Q: A histidine on a target helix lies against several aromatic rings of an antibody Fv. The target is an SGNH hydrolase-type esterase domain-containing protein from Lottia gigantea.

Target sequence: MTTPRPNPETPKPQRTNTRRRLSLTTSPSSPACKPRRHNNEKDKSKWSIPTLTKPTVIIGSSNISNIPFLHPDTQAESYPGARIQHINTLLSKITPTTIPKKVLFHVGLNNQQESGESIHRRMLELLKLAKSKFPSATLYATQIPYSKELQ

Starting Fv: VH: QVHLVQSGSELKKPGASVKVSCKASGYSITDLTIKWVRQAPGQGLEWMGWIDKELDVIAYAQGFTGRFVFSLDTSVDTAFLEISSLKTEDTGIYYCATSSPSSDGPDYENFFILDVWGRGTLVTVSS VL: QSVLTQPPSASGTPGQSVNISCSGSSSLIRRDSVYWYQQLPGTAPKLLIYRNNKRPSGVPDRFSGSKSDTSASLAISGLRSEDEADYYCATTGSFFEPLLFGGGTKLTVL

The predicted pose of the binder on its target:
């Protein structure tokens, strides 16, 4: 999985969490559809992932909902308020019948109250589980903007 | 015990490319997470990113997502850092580093413990 | 500029104790582990302190680390001339930028 590099460098002009994600990007040729925004749940164990049908899949928190247009080959599932561990639990529940070619995770902004060590552990756990669920897929994670200067 | 042996100094002109090597011994490079750290002349240490074959991860810090490429050749236990379109501000010492493998500690705790360093490779970019 | 602030220099005489500070926001220092590296002139960095206050094998106990909510400190007791080096603190950061280094402190032993 390749991704950017975050923006935690607060003493200087804003940068990090590079835009360009991973070694592969989706280049839409025309508008298709919008990300699916799941219900805001207090009990996040009630979330589920709909059947994955597209070759490119994006899974993550509410920021995914802001993508104005998806490429037709892309399925995007947005879980408002999701932390890394919540996406891990979602993945633990599935047995995919169709394996996507590419899976991108955009999550971690809601983990900002945790240490970098804890976030690192959670991301490794997520990626290891994803590799077992999608063994032939190329996995991506967005560079998470981790700014310890934010409150 | 793991050792990292880095290639020798490089003198390049702006616009050229350079490829720095970092050979692991004592362990297969597939058992290591290779981290890259830059130090500009008279300046401090700067994290560039990391690569891990077992996890299938290549991660670049912000500012290093363009002209910098990490790769591995597992047949010779060697990690590489390639810098294209060199600029004079790329002048500096480039270190590879890793954590000594541990059979007892969790991987995520050991990740942050950079106790093994290569000697560094000086790259000088000058007109 | 680094998000971790160290004094650019420190000095002491042999046998004295010195402290090198590393300041940051509460979220950088309180929540995250602090690491210290020594860089002798012309050499690669060497790990001195990990996870706030632990020493790797081979690092003498005259090096010690401590921290509070917004600051960490490397203490060097029984100062020796071979301790003259640059000292860097670091904290844990994001998955892609896991170590955030301070600007470094040049220690001179007079």
């Amino acid at each position: 999985m390749t991704t950017p590099r975050p923006n935690p460098e607060t003493p200087k002009p804003q940068r990090t969490n590079t835009r360009r994600r991973l070694s592969l990007t989706t280049s839409p040729s025309s508008p298709a559809c919008k990300p699916r925004r799941h219900n805001n749940e207090k009990d996040k164990s009630k979330w589920s992932i709909p059947t994955l049908t597209k070759p490119t899949v994006i899974i993550g928190s509410s920021n995914i909902s802001n993508i104005p247009f998806l490429h037709p080959d892309t399925q995007a599932e947005s879980y408002p308020g999701a932390r890394i561990q919540h996406i891990n639990t979602l993945l633990s529940k599935i047995t995919p019948t169709t394996i996507p070619k590419k899976v991108l995770f955009h999550v971690g902004l809601n983990n900002q109250q945790e240490s970098g060590e804890s976030i690192h552990r959670r991301m490794l756990e997520l990626l290891k589980l994803a590799k077992s669920k999608f063994p032939s897929a190329t996995l991506y994670a967005t560079q998470i903007p981790y700014s310890k200067e934010l409150q | 015990q793991v050792h990292l042996v880095q290639s020798g100094s490089e003198l390049k002109k702006p616009g050229a490319s350079v490829k720095v090597s970092c050979k692991a011994s004592g362990y297969s490079i597939t058992d290591l997470t290779i981290k890259w750290v830059r130090q500009a002349p008279g300046q401090g240490l700067e994290w560039m990113g990391w690569i891990d074959k077992e996890l299938d991860v290549i991660a670049y810090a912000q500012g290093f997502t363009g002209r910098f490429v990490f790769s591995l050749d597992t047949s010779v236990d060697t990690a590489f850092l390639e810098i294209s379109s060199l600029k004079t501000e790329d002048t500096g010492i480039y270190y590879c580093a890793t954590s000594s493998p541990s059979s007892d500690g969790p991987d995520y705790e050991n990740f942050f413990i950079l106790d093994v360093w290569g000697r560094g490779t000086l790259v000088t970019v000058s007109s | 500029q680094s998000v971790l602030t160290q004094p650019p220099s420190a000095s002491g005489t042999p046998g004295q104790s010195v402290n090198i500070s590393c300041s940051g926001s509460s979220s950088l220092i309180r929540r995250d582990s602090v690491y210290w590296y020594q860089q002798l002139p012309g050499t690669a960095p060497k790990l001195l302190i990990y996870r706030n206050n632990k020493r790797p094998s081979g690092v003498p106990d005259r090096f010690s680390g401590s921290k509070s909510d917004t600051s960490a400190s490397l203490a060097i007791s029984g100062l020796r001339s071979e301790d003259e080096a640059d000292y860097y603190c670091a904290t844990t950061g994001s998955f892609f930028e896991p170590l955030l280094f301070g600007g470094g402190t040049k220690l001179t032993v007079l």

How should I read the comparisons?

A: All structures and binding effects are a prediction model's presumably reasonable guesses, not measurements. Each variant is compared with the parent sequence, the best design so far. HC and LC mark the antibody's heavy and light chains, each numbered sequentially; untagged residues are the target's.

Q: HC Ile58 contacts Met1 and Thr2, while LC Arg31 hydrogen-bonds to the Gln112 backbone and touches Gln113. Does HC I58M with LC R31Q weaken binding?

A: No, predicted binding looks unaffected. The pose shifts and HC Met58 finds no steady partner, but LC Gln31 bonds to the Gln112 and Glu114 backbones. Gains and losses may cancel, and the parent stays.

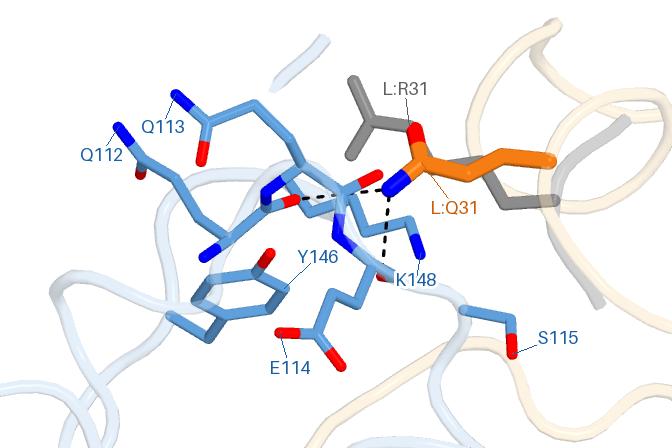
LC R31Q near target Gln112, Gln113 and Glu114, with the old side chain gray, the new one orange and target residues blue. These views use one predicted model apiece and draw its polar contacts as dashes; a bond that most other predictions lack is treated as absent in the text.

Q: Does LC R31H, replacing that same arginine beside Gln112, outperform the parent?

A: No, it is predicted to underperform badly. No reliable pose emerges, so contacts cannot explain the loss.

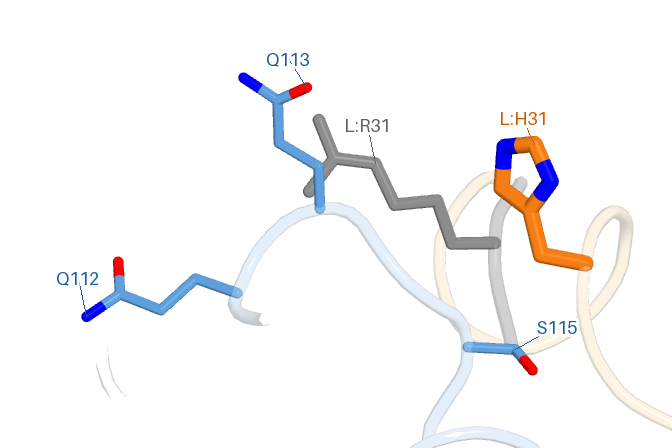
LC R31H with target Gln112, Gln113 and Ser115.

Q: LC Glu97 has no steady target contact. Is the effect of LC E97S on affinity positive, negative or null?

A: Null, as modelled. The pose moves, but serine finds no lasting partner either, so this charge seems dispensable. The parent is unchanged.

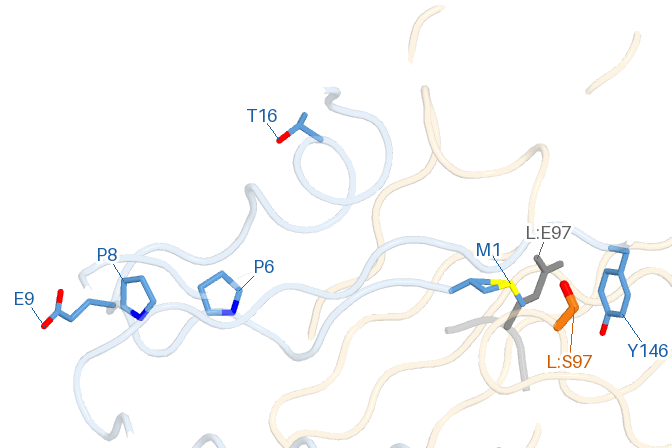
LC E97S with target Met1, Pro6 and Tyr146.

Q: HC Phe111 rests against the helix histidine, His120. Where does HC F111Y land relative to the parent?

A: Below it, by prediction. Tyrosine keeps His120 and reaches Leu124, but the pose shifts, LC Arg31 loses its Gln112 bond, and LC Asp32 nears the like-charged Glu117. The added hydroxyl may disturb a close fit.

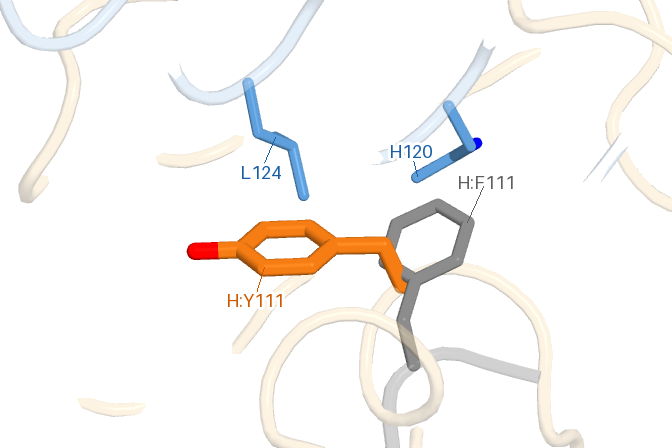
HC F111Y with target His120 and Leu124, the old binder laid onto the new pose.

Q: Beside LC Arg31 and its Gln112 bond, LC Asp32 contacts Ser115, the Gly116 backbone and Lys148. Can I order LC R31S with LC D32S without risking binding?

A: No, predicted binding drops. The serines only graze the stretch from Ser115 to Glu117. Losing the hydrogen bonds and the Lys148 salt bridge probably hurts, though neither substitution can be blamed alone.

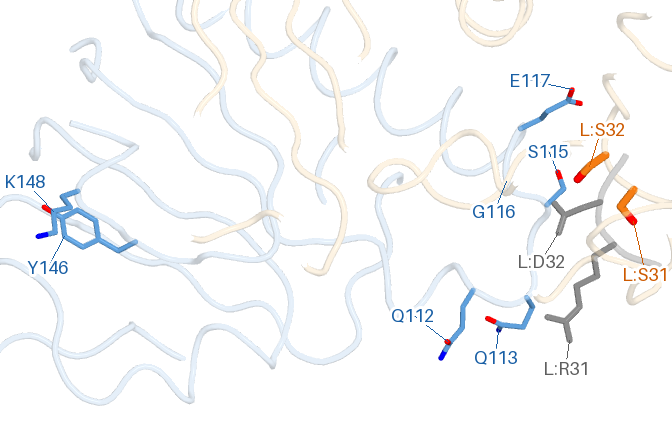
LC R31S and D32S with target Gln112, Ser115, Gly116 and Lys148.

Q: Does HC F111L with LC R31Q, changing the partners of His120 and Gln112, weaken binding?

A: Yes, in the model it does. HC Leu111 holds no steady contact, and LC Gln31 lies against Ser115. The missing ring is a plausible cause, since LC R31Q was tolerated earlier, but that was in a different pairing.

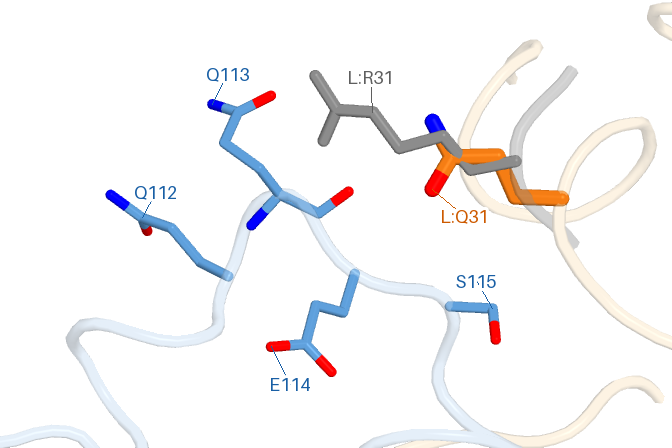
LC R31Q with target Gln112, Gln113, Glu114 and Ser115.

Q: HC Glu109, in CDR-H3, sits close to Glu117. Does HC E109Q outperform the parent?

A: Yes, it is predicted to, and it becomes the parent sequence. Glutamine only brushes Glu117 in an adjusted pose. Replacing the acid with a similarly sized amide likely relieves charge repulsion.

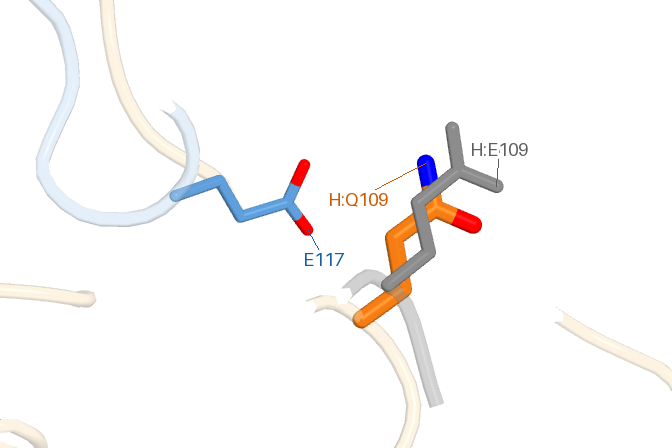
HC E109Q with target Glu117.

Q: LC Phe95, in CDR-L3, lies against His120, Met123 and Leu127. Is the effect of LC F95S positive, negative or null?

A: Strongly positive in the prediction, so it is carried forward. Serine lightly touches Val107, Gly108, Ile119 and Met123. The Fv resettles, bringing HC Trp50 onto Leu127 and HC Ile58 onto Thr138 and Tyr140. The bulky ring may have kept the heavy chain from seating there.

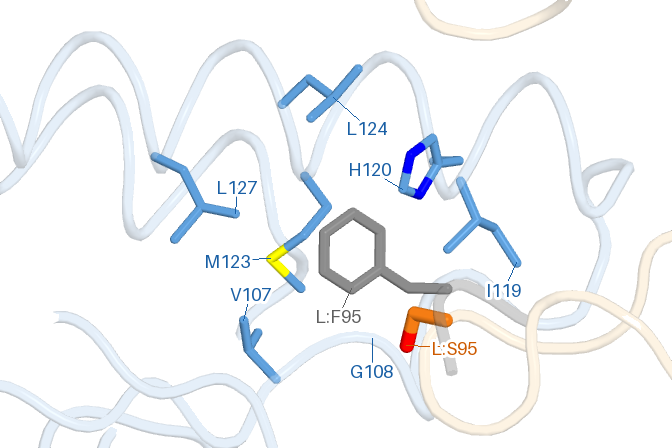
LC F95S with target Val107, His120, Met123 and Leu127.

Q: HC Tyr108 covers His120 and Arg121. Where does HC Y108A land?

A: Below the parent, as computed. Alanine makes no steady contact, and two salt bridges disappear: HC Asp107 to Lys128 and LC Arg51 to Glu117. The ring may help hold the loop against the helix.

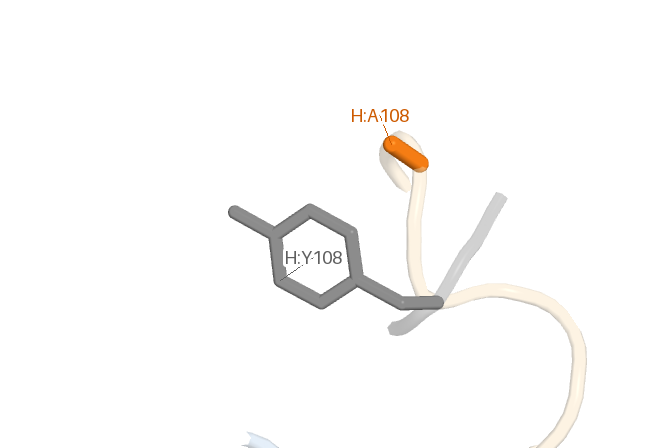
HC Y108A, with the old binder laid onto the new pose and no target residue close enough to draw.

Q: HC Ala59, in CDR-H2, just reaches Ala141. Can I safely order HC A59L?

A: No, binding is expected to fall sharply. Leucine ends up grazing Pro13 and Gln14, while HC Asp56 loses its backbone bond to Leu139, and HC Trp50 and HC Val57 leave Leu127. There seems to be no room for a larger side chain beside this strand.

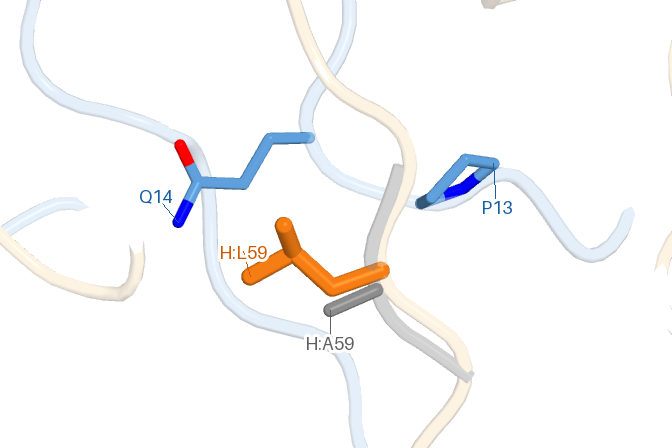
HC A59L with target Pro13 and Gln14, the old binder laid onto the new pose.

Q: LC Phe96 contacts Leu109, Thr142 and Gln143. Does LC F96N weaken binding?

A: No, modelled binding holds about level. Asparagine retains only Gln143, but a new backbone bond from HC Tyr60 to that residue may compensate. The parent keeps phenylalanine.

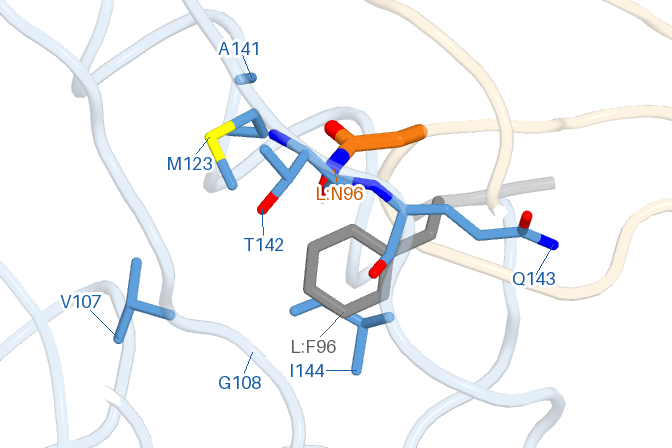
LC F96N with target Ala141, Thr142 and Gln143.

Q: Does HC Y108L, replacing the ring over His120 and Arg121, outperform the parent?

A: No, it is predicted to do much worse. Leucine touches Arg121 and Leu124 but gives up His120, and the Lys128 salt bridge goes. Hydrophobicity alone apparently cannot replace the ring.

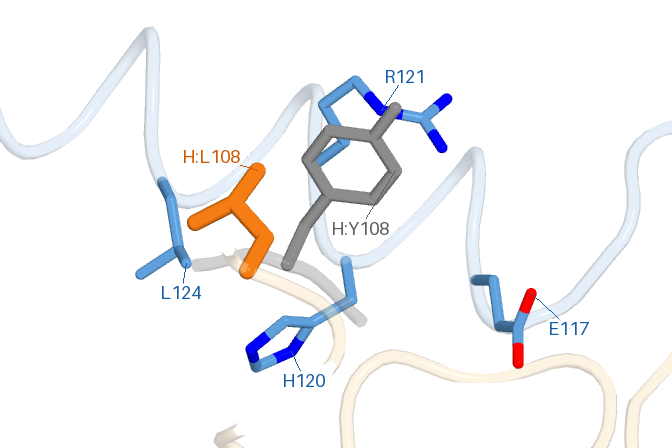
HC Y108L with target His120, Arg121 and Leu124.

Q: HC Val57 nestles against Leu127 and Leu139. Is the effect of HC V57I positive, negative or null?

A: Strongly negative, as computed. Isoleucine keeps only Leu127, the pose moves, and the backbone bond from HC Asp56 to Leu139 breaks. One extra carbon may be enough to pry the loop from the strand.

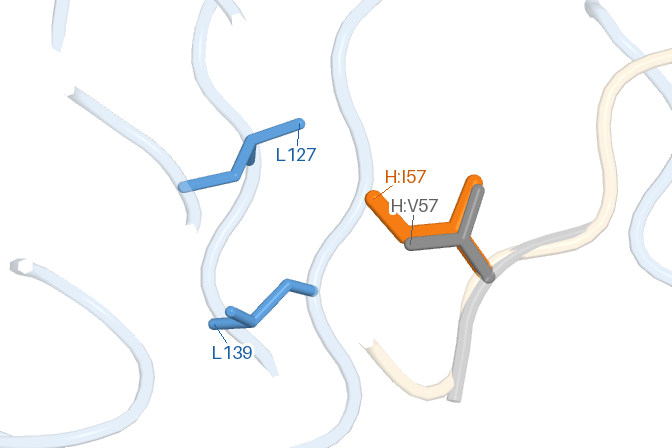
HC V57I with target Leu127 and Leu139, the old binder laid onto the new pose.

Q: Where does HC Y108E land, with an acid in place of the tyrosine on His120 and Arg121?

A: Far below the parent in the model. Glutamate touches Arg121 without forming a salt bridge and loses His120. Proximity to Glu117 may add a charge penalty.

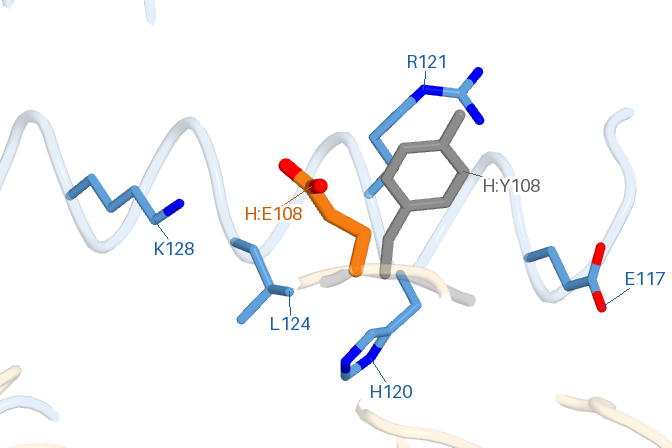
HC Y108E with target Glu117, His120 and Arg121.

Q: Can I order HC Y108D, a shorter acid at that His120 and Arg121 contact, without losing binding?

A: No, predicted binding drops steeply. Aspartate holds only Arg121, the pose shifts, and the salt bridges to Lys128 and Glu117 vanish. All four replacements lose His120, which suggests that the ring's contact there matters.

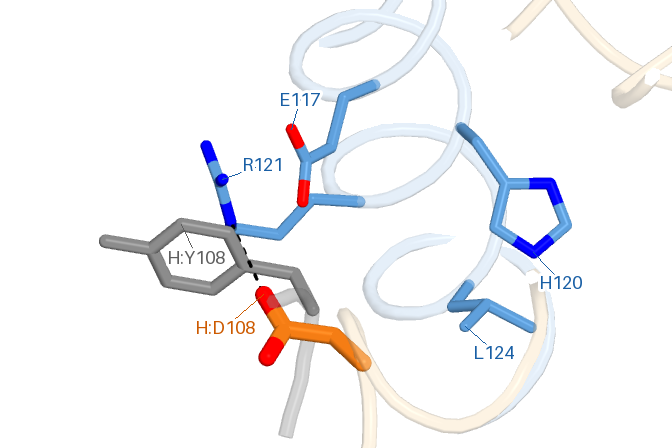
HC Y108D with target Glu117, His120 and Arg121.

Q: LC Ser33 hydrogen-bonds to Glu117, and LC Glu97 still has no steady partner. Does LC S33Y with LC E97T weaken binding?

A: No, the pair strengthens predicted binding and is kept. LC Tyr33 lies against Glu117, as HC Gln109 now does, while LC Thr97 makes no lasting contact. Closer packing around Glu117 could explain the gain, but neither substitution is tested alone.

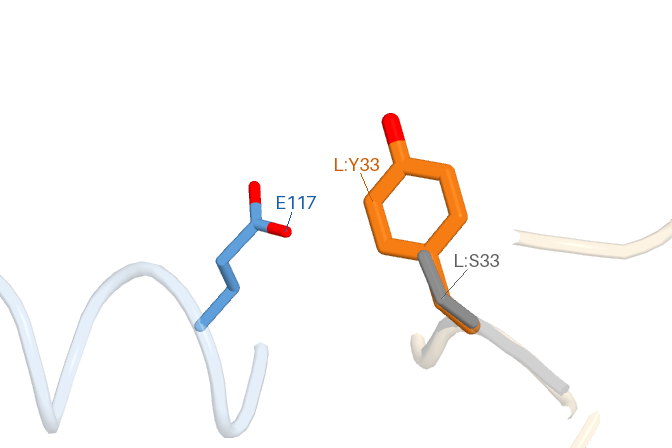
LC S33Y with target Glu117.

Q: Which design is best overall?

A: The one carrying HC E109Q with LC S33Y, F95S and E97T. It is predicted to bind far better than the start, with a confidently modelled interface.

Final Fv: VH: QVHLVQSGSELKKPGASVKVSCKASGYSITDLTIKWVRQAPGQGLEWMGWIDKELDVIAYAQGFTGRFVFSLDTSVDTAFLEISSLKTEDTGIYYCATSSPSSDGPDYQNFFILDVWGRGTLVTVSS VL: QSVLTQPPSASGTPGQSVNISCSGSSSLIRRDYVYWYQQLPGTAPKLLIYRNNKRPSGVPDRFSGSKSDTSASLAISGLRSEDEADYYCATTGSSFTPLLFGGGTKLTVL

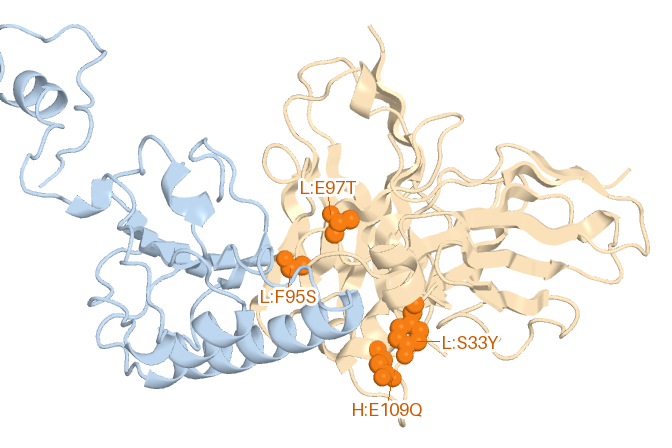
The final complex, with the target pale blue, the binder pale orange and side chains that differ from the start as orange spheres.

Q: What does this target want from a binder?

A: The predictions favor aromatic rings around His120: HC Trp50, Tyr108, Phe111 and Phe112. Around Glu117, they favor neutral HC Gln109 and a salt bridge from LC Arg51, with LC Tyr33 fitting alongside. HC Asp107 and HC Asp56 supply acids for Lys128 and Lys131, while LC Arg31 and LC Asp32 bond to the backbone between Gln112 and Gly116.

They also favor small side chains where the partners meet closely. Serine at LC 95 seems to let CDR-H2 pair with the strand at Leu139 and Ala141, where HC Val57 and HC Ala59 fit. LC 96 and 97 look more tolerant. The changes to avoid are added bulk at HC 57, HC 59 or LC 95, acids near Glu117, histidine at LC 31, and replacement of HC Tyr108 or HC Phe111.